Reshaping a nanobody against an anti-sigma factor antagonist

The nanobody in this run covered a mostly helical surface on an anti-sigma factor antagonist from Planctomycetota, where hydrophobic side chains lie beside a cluster of acidic ones. Every structure and every change in binding described here came from computation, not experiment. Residues are numbered sequentially along each chain, without an antibody numbering scheme.

Target sequence, possibly a single domain of the protein: MKIETQQVGTVEVFKPIGTLVEDDATTFAQKLKRRLSSSSARVVLDLHEVPYVDSTAIEALLDAAEQMEQRTSRLRLVSVAPTVREVLELTGLSKRMQFFEQVQDAVRSFL

Starting nanobody: QVQLQESGGGLVQPGGSLRLSCAASGTGSRSIFLGWYRQAPGKERELVASILGNRLTNYAESVEGRFTISRDNVKNTLYLQMNSLKPEDTAMYYCRDILGGSWGQGTQVTVSS

Modelled complex:
């Protein structure tokens, strides 16, 4: 599984590539947790190239959302495909996240 | 493929309570993002409540505070506790494996004086 990372100022843009199912979802979960391990981490999750997620990936997003809420913050998601967005809405996760169309907007949200 | 069987519907007075059950059987029913939907006459099916594992629940605004979704992993059964029922809750209620796409056959709930 490919995961691209990019630093934009103090913000790390975390970009998984491909379907987040089975082993790839597990790898995604582990790496996302690692990126969020610092209480001062500023992470933007770019899902532009993620067409589908399974329940493991959704649980990873829930873990991330809960961790950000403990810091009085919310996880920033960019370019979420309609199919993935629908699943996030059906779970109720969408209420606990911030959605952006562009990386630049998500990065600016930390200012 | 998961097979789903609902039960527990019936006729109840406004303000009353019912508990719906959904027995799940079949192969591959690990995971799970399950939900209750309902369909009133002349309307489309709508999500009432969903549960992801035993961790995250979600409710339609119209039922929040009155309905509670839960699951029993030993019995492989999904529940919907419906309290303070209103006439507008009258509908056919369906259980769904949301990611797998499977539906149950439905159980009728009628709230009428």
């Amino acid at each position: 599984m490919k995961i691209e990372t990019q630093q934009v100022g103090t913000v790390e843009v975390f970009k998984p590539i491909g379907t987040l199912v089975e082993d790839d979802a597990t790898t995604f979960a582990q790496k996302l947790k690692r990126r969020l391990s610092s209480s001062s981490a500023r992470v933007v999750l770019d899902l532009h190239e993620v067409p589908y997620v399974d329940s493991t990936a959704i649980e990873a997003l829930l873990d991330a959302a809960e961790q950000m809420e403990q810091r009085t913050s919310r996880l920033r998601l960019v370019s979420v495909a309609p199919t993935v967005r629908e699943v996030l809405e059906l779970t109720g996760l969408s209420k606990r996240m911030q959605f952006f169309e562009q990386v630049q907007d998500a990065v600016r949200s930390f200012l | 493929q998961v097979q789903l069987q609902e039960s527990g519907g019936g006729l109840v007075q406004p303000g009353g309570s019912l508990r719906l059950s959904c027995a799940a059987s079949g192969t591959g029913s690990r995971s799970i993002f399950l939900g209750w939907y309902r369909q009133a006459p002349g309307k489309e099916r709508e999500l009432v409540a969903s549960i992801l594992g035993n961790r995250l629940t979600n409710y339609a605004e119209s039922v929040e505070g009155r309905f509670t979704i839960s699951r029993d992993n030993v019995k492989n059964t999904l529940y919907l506790q419906m309290n303070s029922l209103k006439p507008e809750d009258t509908a056919m209620y369906y259980c769904r494996d949301i990611l797998g796409g499977s539906w149950g056959q439905g159980t009728q709930v009628t709230v009428s004086s």

In the starting model, the binder's CDR2 supplied much of the interface, reaching from the target's acidic D63 and E66, across I58 and L62, to a helix end around L90 and T91. From the binder's other regions, F33 of CDR1 lay against target L90 and T91, framework L47 against L90, and L99 of CDR3 against S55 and V87. This design was the first baseline, meaning the best design so far, on which each trial was built and against which it was judged.

1. The L52T and L99A variant was predicted to leave the binder far less able to bind the target. Binder L52 had rested on target I58, and L99 on target S55 and V87, but the variant could not be placed reliably. Shortening both leucines probably removed too much hydrophobic surface, though their separate costs are unknown.

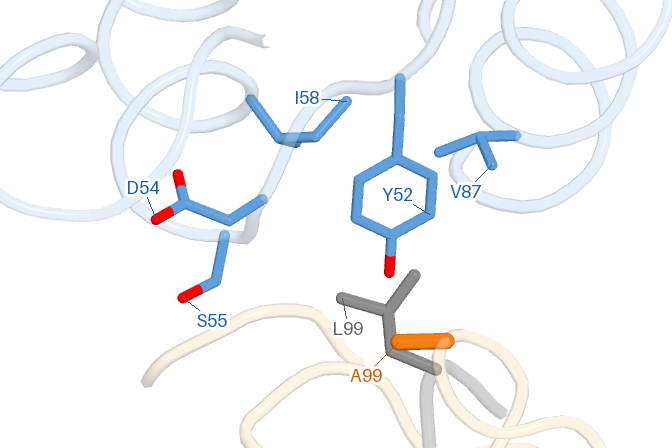
L99A is shown near target S55, I58 and V87, with the old side chain in gray, the new one in orange and target residues in blue. Throughout, dashed lines are the polar contacts of just the one model drawn; only those that persist from model to model count as bonds in the text.

2. With R30N, F33A and S50K introduced, binding was expected to weaken sharply. Binder R30 in CDR1 had made no lasting contact, whereas F33 covered target L90 and T91, and S50 in CDR2 hydrogen-bonded to the backbone of L90. No dependable complex emerged. Removing the ring and crowding a lysine into the serine's place could each have harmed the same patch.

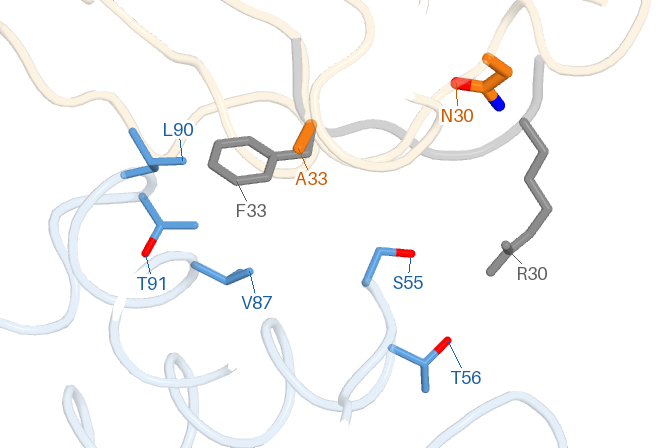
R30N and F33A are shown near target S55, L90 and T91, with the variant overlaid on the earlier design's pose.

3. For R55F, N58S and L99W, the computed result was much weaker binding. In CDR2, binder R55 had formed salt bridges with target D63 and E66 while leaning on L62. Binder N58 had hydrogen-bonded to target K95 and the backbone of E89 and L90, and lay against T91 and G92. Phenylalanine carries no charge, serine has less reach, and tryptophan may have been too bulky beside target V87, but the uncertain placement left these explanations untested.

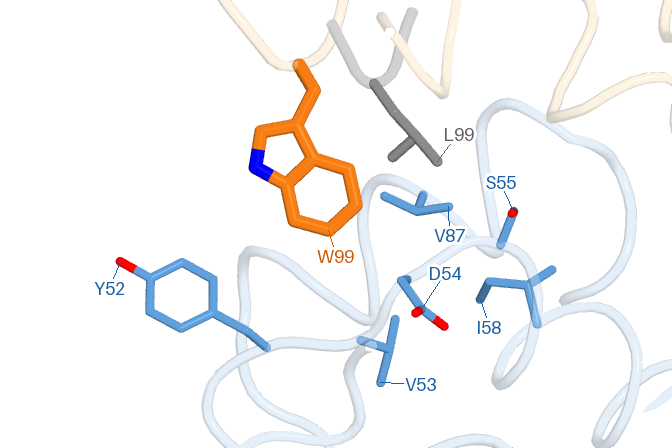
L99W is shown with target Y52, S55, I58 and V87.

4. The variant carrying S50P, R55H and L56A was predicted to be a weaker binder. All three mutations lay in CDR2. Binder P50 lacked the serine's hydrogen bond, H55 lost the salt bridges, and A56 only grazed target L62, where the leucine had nestled among L62, T91 and L93. The nanobody shifted, with CDR1 finding target E22 and S55 while binder F33 and N58 gave up some of their hold around L90. The new contacts apparently did not make up for the old.

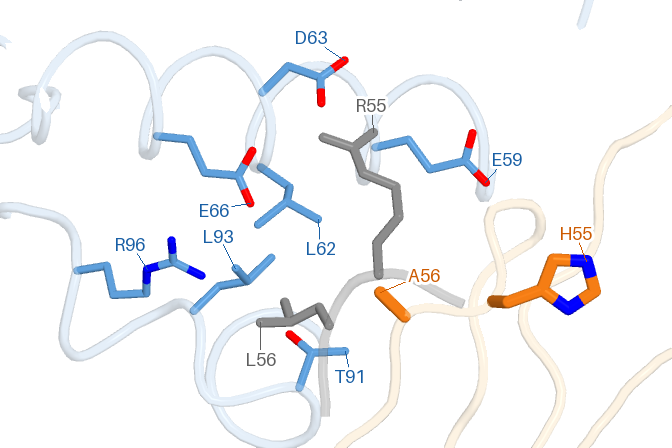
L56A and R55H are shown with target L62, D63, E66, T91 and L93.

5. Introducing Y59I and I98W was expected to weaken binding greatly. Binder Y59 in CDR2 had only brushed target K95, as I98 in CDR3 had brushed L90, yet the variant found no convincing position. Such marginal contacts do not explain the loss, although a large tryptophan at the edge of the interface might have obstructed the fit.

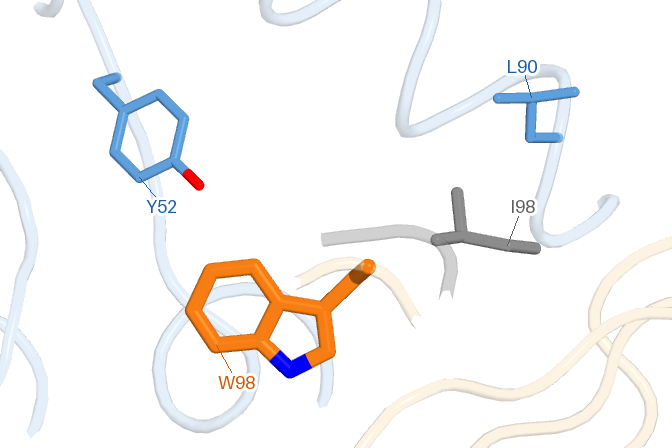
I98W is shown near target Y52 and L90, with the variant superimposed on the earlier design's pose.

6. The calculation for S31E and N58S gave far weaker binding. Binder S31 in CDR1 had no persistent partner, so the more obvious casualty was the hydrogen-bond network between binder N58 and target E89, L90 and K95. The binding mode was again unresolved, however, and an added glutamate near a partly acidic surface may also have hurt.

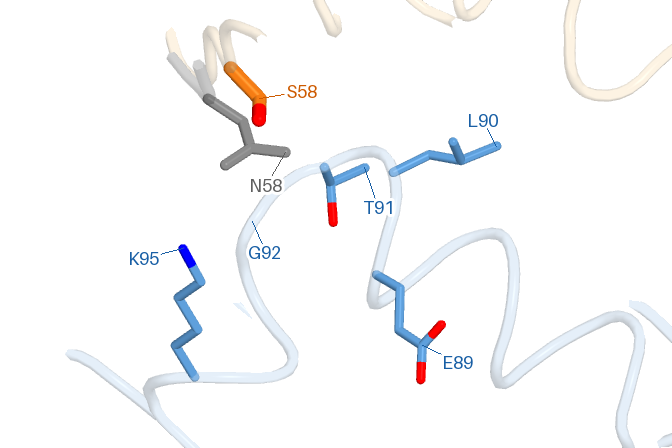
N58S is shown with target E89, L90, T91, G92 and K95.

7. The Y59I and L99I variant was modelled as less able to bind. Binder position 59 lost its faint contact with target K95, and I99 kept target V87 but no longer reached S55. Isoleucine branches closer to the backbone than leucine and may have fitted less well. Since Y59I still allowed a defined complex here, I98W became the likelier cause of the larger loss in trial 5.

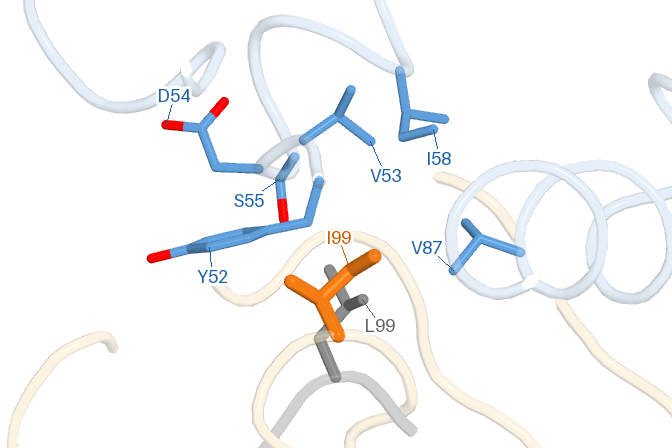
L99I is shown with target S55, I58 and V87.

8. With R30K and R55K in the binder, predicted binding fell steeply. Both mutations preserved charge, yet no trustworthy arrangement was found. Binder R30 had no regular partner, which points toward R55. Arginine's broad guanidinium group can probably span target D63 and E66 in a way that lysine's single amine cannot.

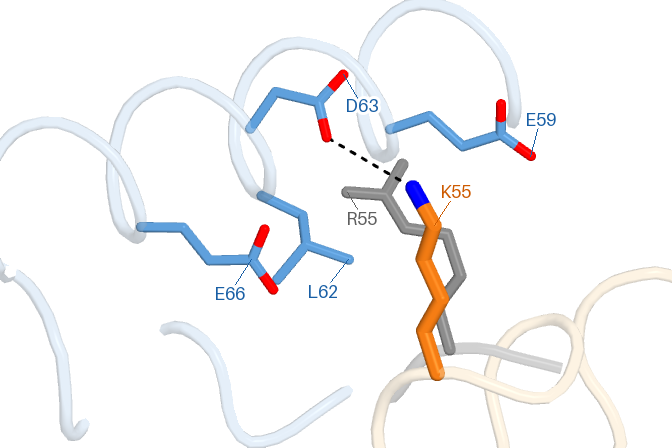
R55K is shown with target E59, L62, D63 and E66.

9. Computed binding for R30N, S31P and G101N was weaker. Neither the two CDR1 positions nor position 101 in CDR3 engaged the target consistently, before or after, so contacts offer no explanation. Adding a proline and removing a glycine both restrict the backbone, and an effect on loop shape is possible.

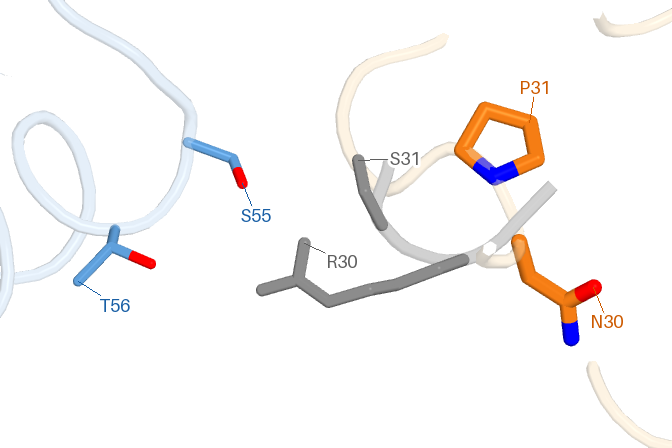
R30N and S31P are shown near target S55 and T56.

10. The L52F and T57A variant was predicted to bind better. In CDR2, binder L52 had reached only target I58, while F52 spread across S55, I58, E59 and T91. Binder A57 gave up the threonine's light touch on target T91, and binder L99 slipped off V87. The ring's wider coverage is the most plausible source of the gain, although it was not tested alone. Both mutations entered the baseline.

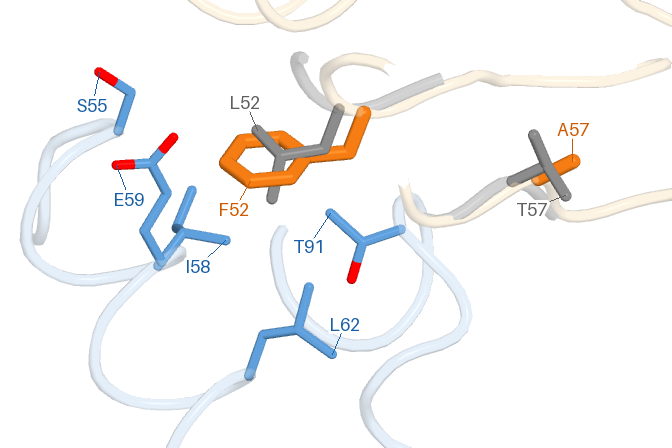
L52F and T57A are shown with target S55, I58, E59, L62 and T91.

11. Adding S31I, F52L and N58T to this baseline was expected to weaken binding severely. Binder position 31 had been free of stable contacts, but the other mutations removed the new ring and the asparagine that bonded to the target's helix end. The complex could not be modelled with confidence. Leucine 52 had supported a defined complex in the starting design, so that reversal alone seems an insufficient explanation.

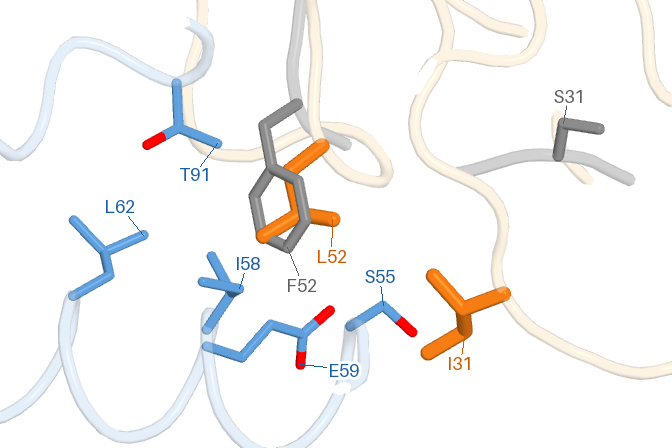
F52L and S31I are shown with target S55, I58, E59, L62 and T91.

12. For F33I, S50L and N58K, the computation indicated much poorer binding. Binder L50 and K58 still touched target T91, and L50 also met L90, but the hydrogen bonds of the original serine and asparagine were gone. Binder I33 faced target S55 and I58 instead of L90 and T91. Elsewhere, binder S31 gained hydrogen bonds to target S55 and L99 met target Y52, while binder L47 left L90, and I32 and F52 left S55. Nonpolar contact appeared to be a poor substitute for bonding to the target's backbone.

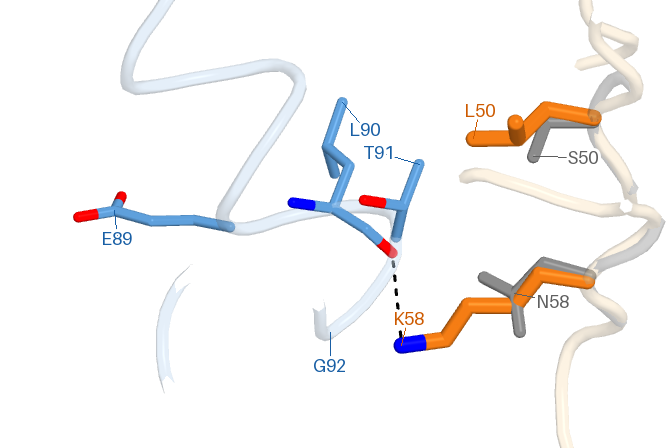
N58K and S50L are shown with target E89, L90, T91 and G92, with the old binder overlaid on the new pose.

13. The I32P and G53R variant was predicted to be better able to bind. In CDR1, binder P32 lay against target S55 as the isoleucine had. In CDR2, where glycine had offered no contact, R53 hydrogen-bonded to target S55 and lay along E59, forming a salt bridge with it. Binder L99 also regained target V87. The arginine suited this acidic surface, but the proline may have helped by stiffening its loop. Both were carried forward.

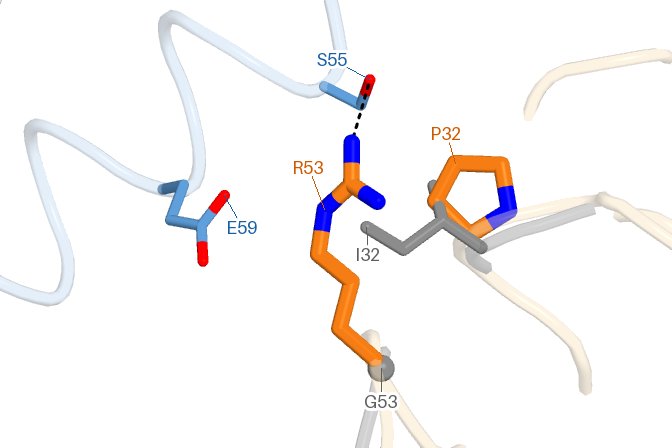
G53R and I32P are shown with target S55 and E59.

14. With S31P, F33L and L34M introduced into CDR1, binding was expected to improve. Binder positions 31 and 34 stayed out of regular contact, and L33 retained target T91 while losing the phenylalanine's contact with L90. The contacts therefore do not account for the gain, which may reflect a better-settled loop. S31P had also appeared in the weaker variant of trial 9, so it was no guarantee of improvement. All three mutations joined the baseline.

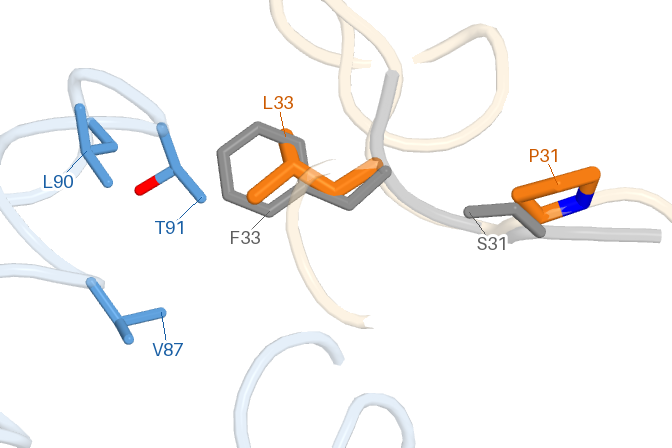
F33L and S31P are shown with target V87, L90 and T91.

15. Computed binding for S29A and R53N was about unchanged. Binder position 29 in CDR1 remained unengaged, while N53 only skimmed target E59, without the arginine's salt bridge or its hydrogen bond to target S55. Those interactions thus seemed dispensable in this setting, which cautions against crediting arginine alone for trial 13. The baseline was kept.

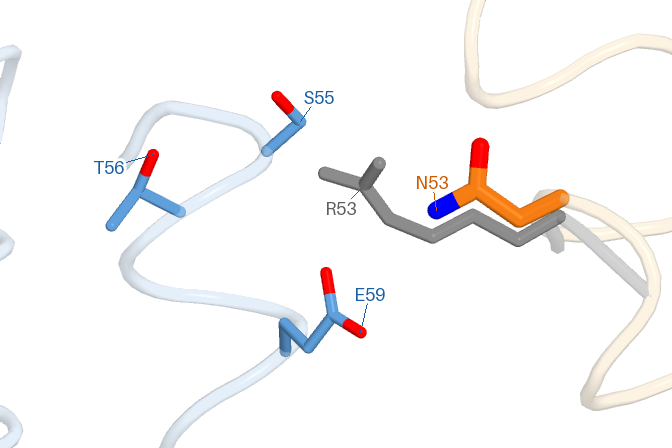
R53N is shown with target S55, T56 and E59.

16. The F52Q and R53H variant was predicted to be far less able to bind. In the baseline, binder F52 covered target S55, I58, E59 and L62, with R53 bonded to S55 and E59, whereas the variant had no well-defined position. Because losing the arginine had just been tolerated, the polar glutamine over a largely hydrophobic patch is the stronger suspect, though histidine may have contributed.

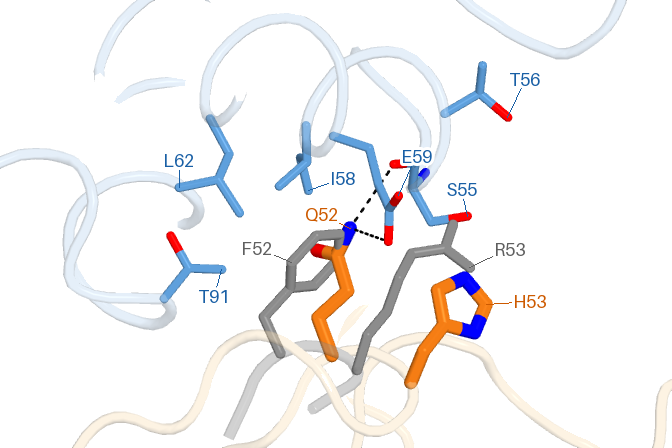
F52Q and R53H are shown with target S55, I58, E59 and L62.

The best design overall came from trial 14 and carried S31P, I32P, F33L, L34M, L52F, G53R and T57A. It was predicted to bind far better than the starting nanobody, with a confidently modelled interface.

Final nanobody: QVQLQESGGGLVQPGGSLRLSCAASGTGSRPPLMGWYRQAPGKERELVASIFRNRLANYAESVEGRFTISRDNVKNTLYLQMNSLKPEDTAMYYCRDILGGSWGQGTQVTVSS

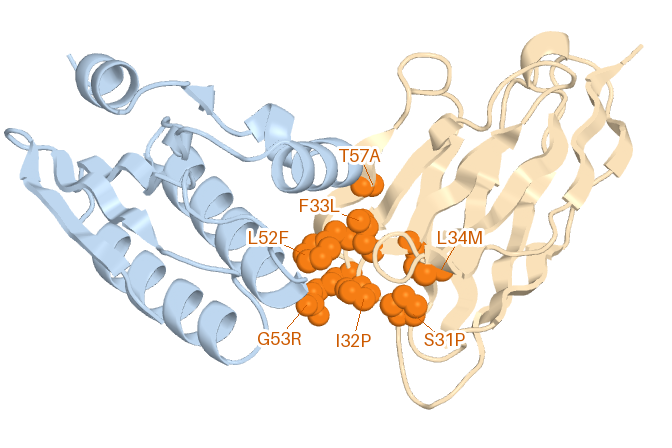
The final complex is shown with the target in pale blue, the binder in pale orange and the side chains that differ from the start as orange spheres.

Because mutations always came in groups, the preferences at single positions are inferences. The predictions favor a hydrophobic core, with an aromatic ring at binder position 52 over target I58 and L62, and leucines at binder 56 against L62, T91 and L93, at 47 against L90, and at 99 against V87. Binder 33 was served by leucine or phenylalanine near target T91, and proline at binder 32 sat comfortably against target S55.

Around that core, the predictions favor specific polar partners. Binder S50 and N58 bonded to the target backbone at the E89 and L90 helix end, and binder R55 finished with salt bridges to target E59, D63 and E66. Every variant that replaced one of these three was predicted to bind more weakly, even with lysine at 55. Binder 53 was more forgiving, accepting arginine or asparagine beside target E59. The changes to avoid, on this evidence, are those that disturb the three polar anchors, put small or polar side chains into the hydrophobic core, or bring tryptophan into CDR3 at position 98 or 99.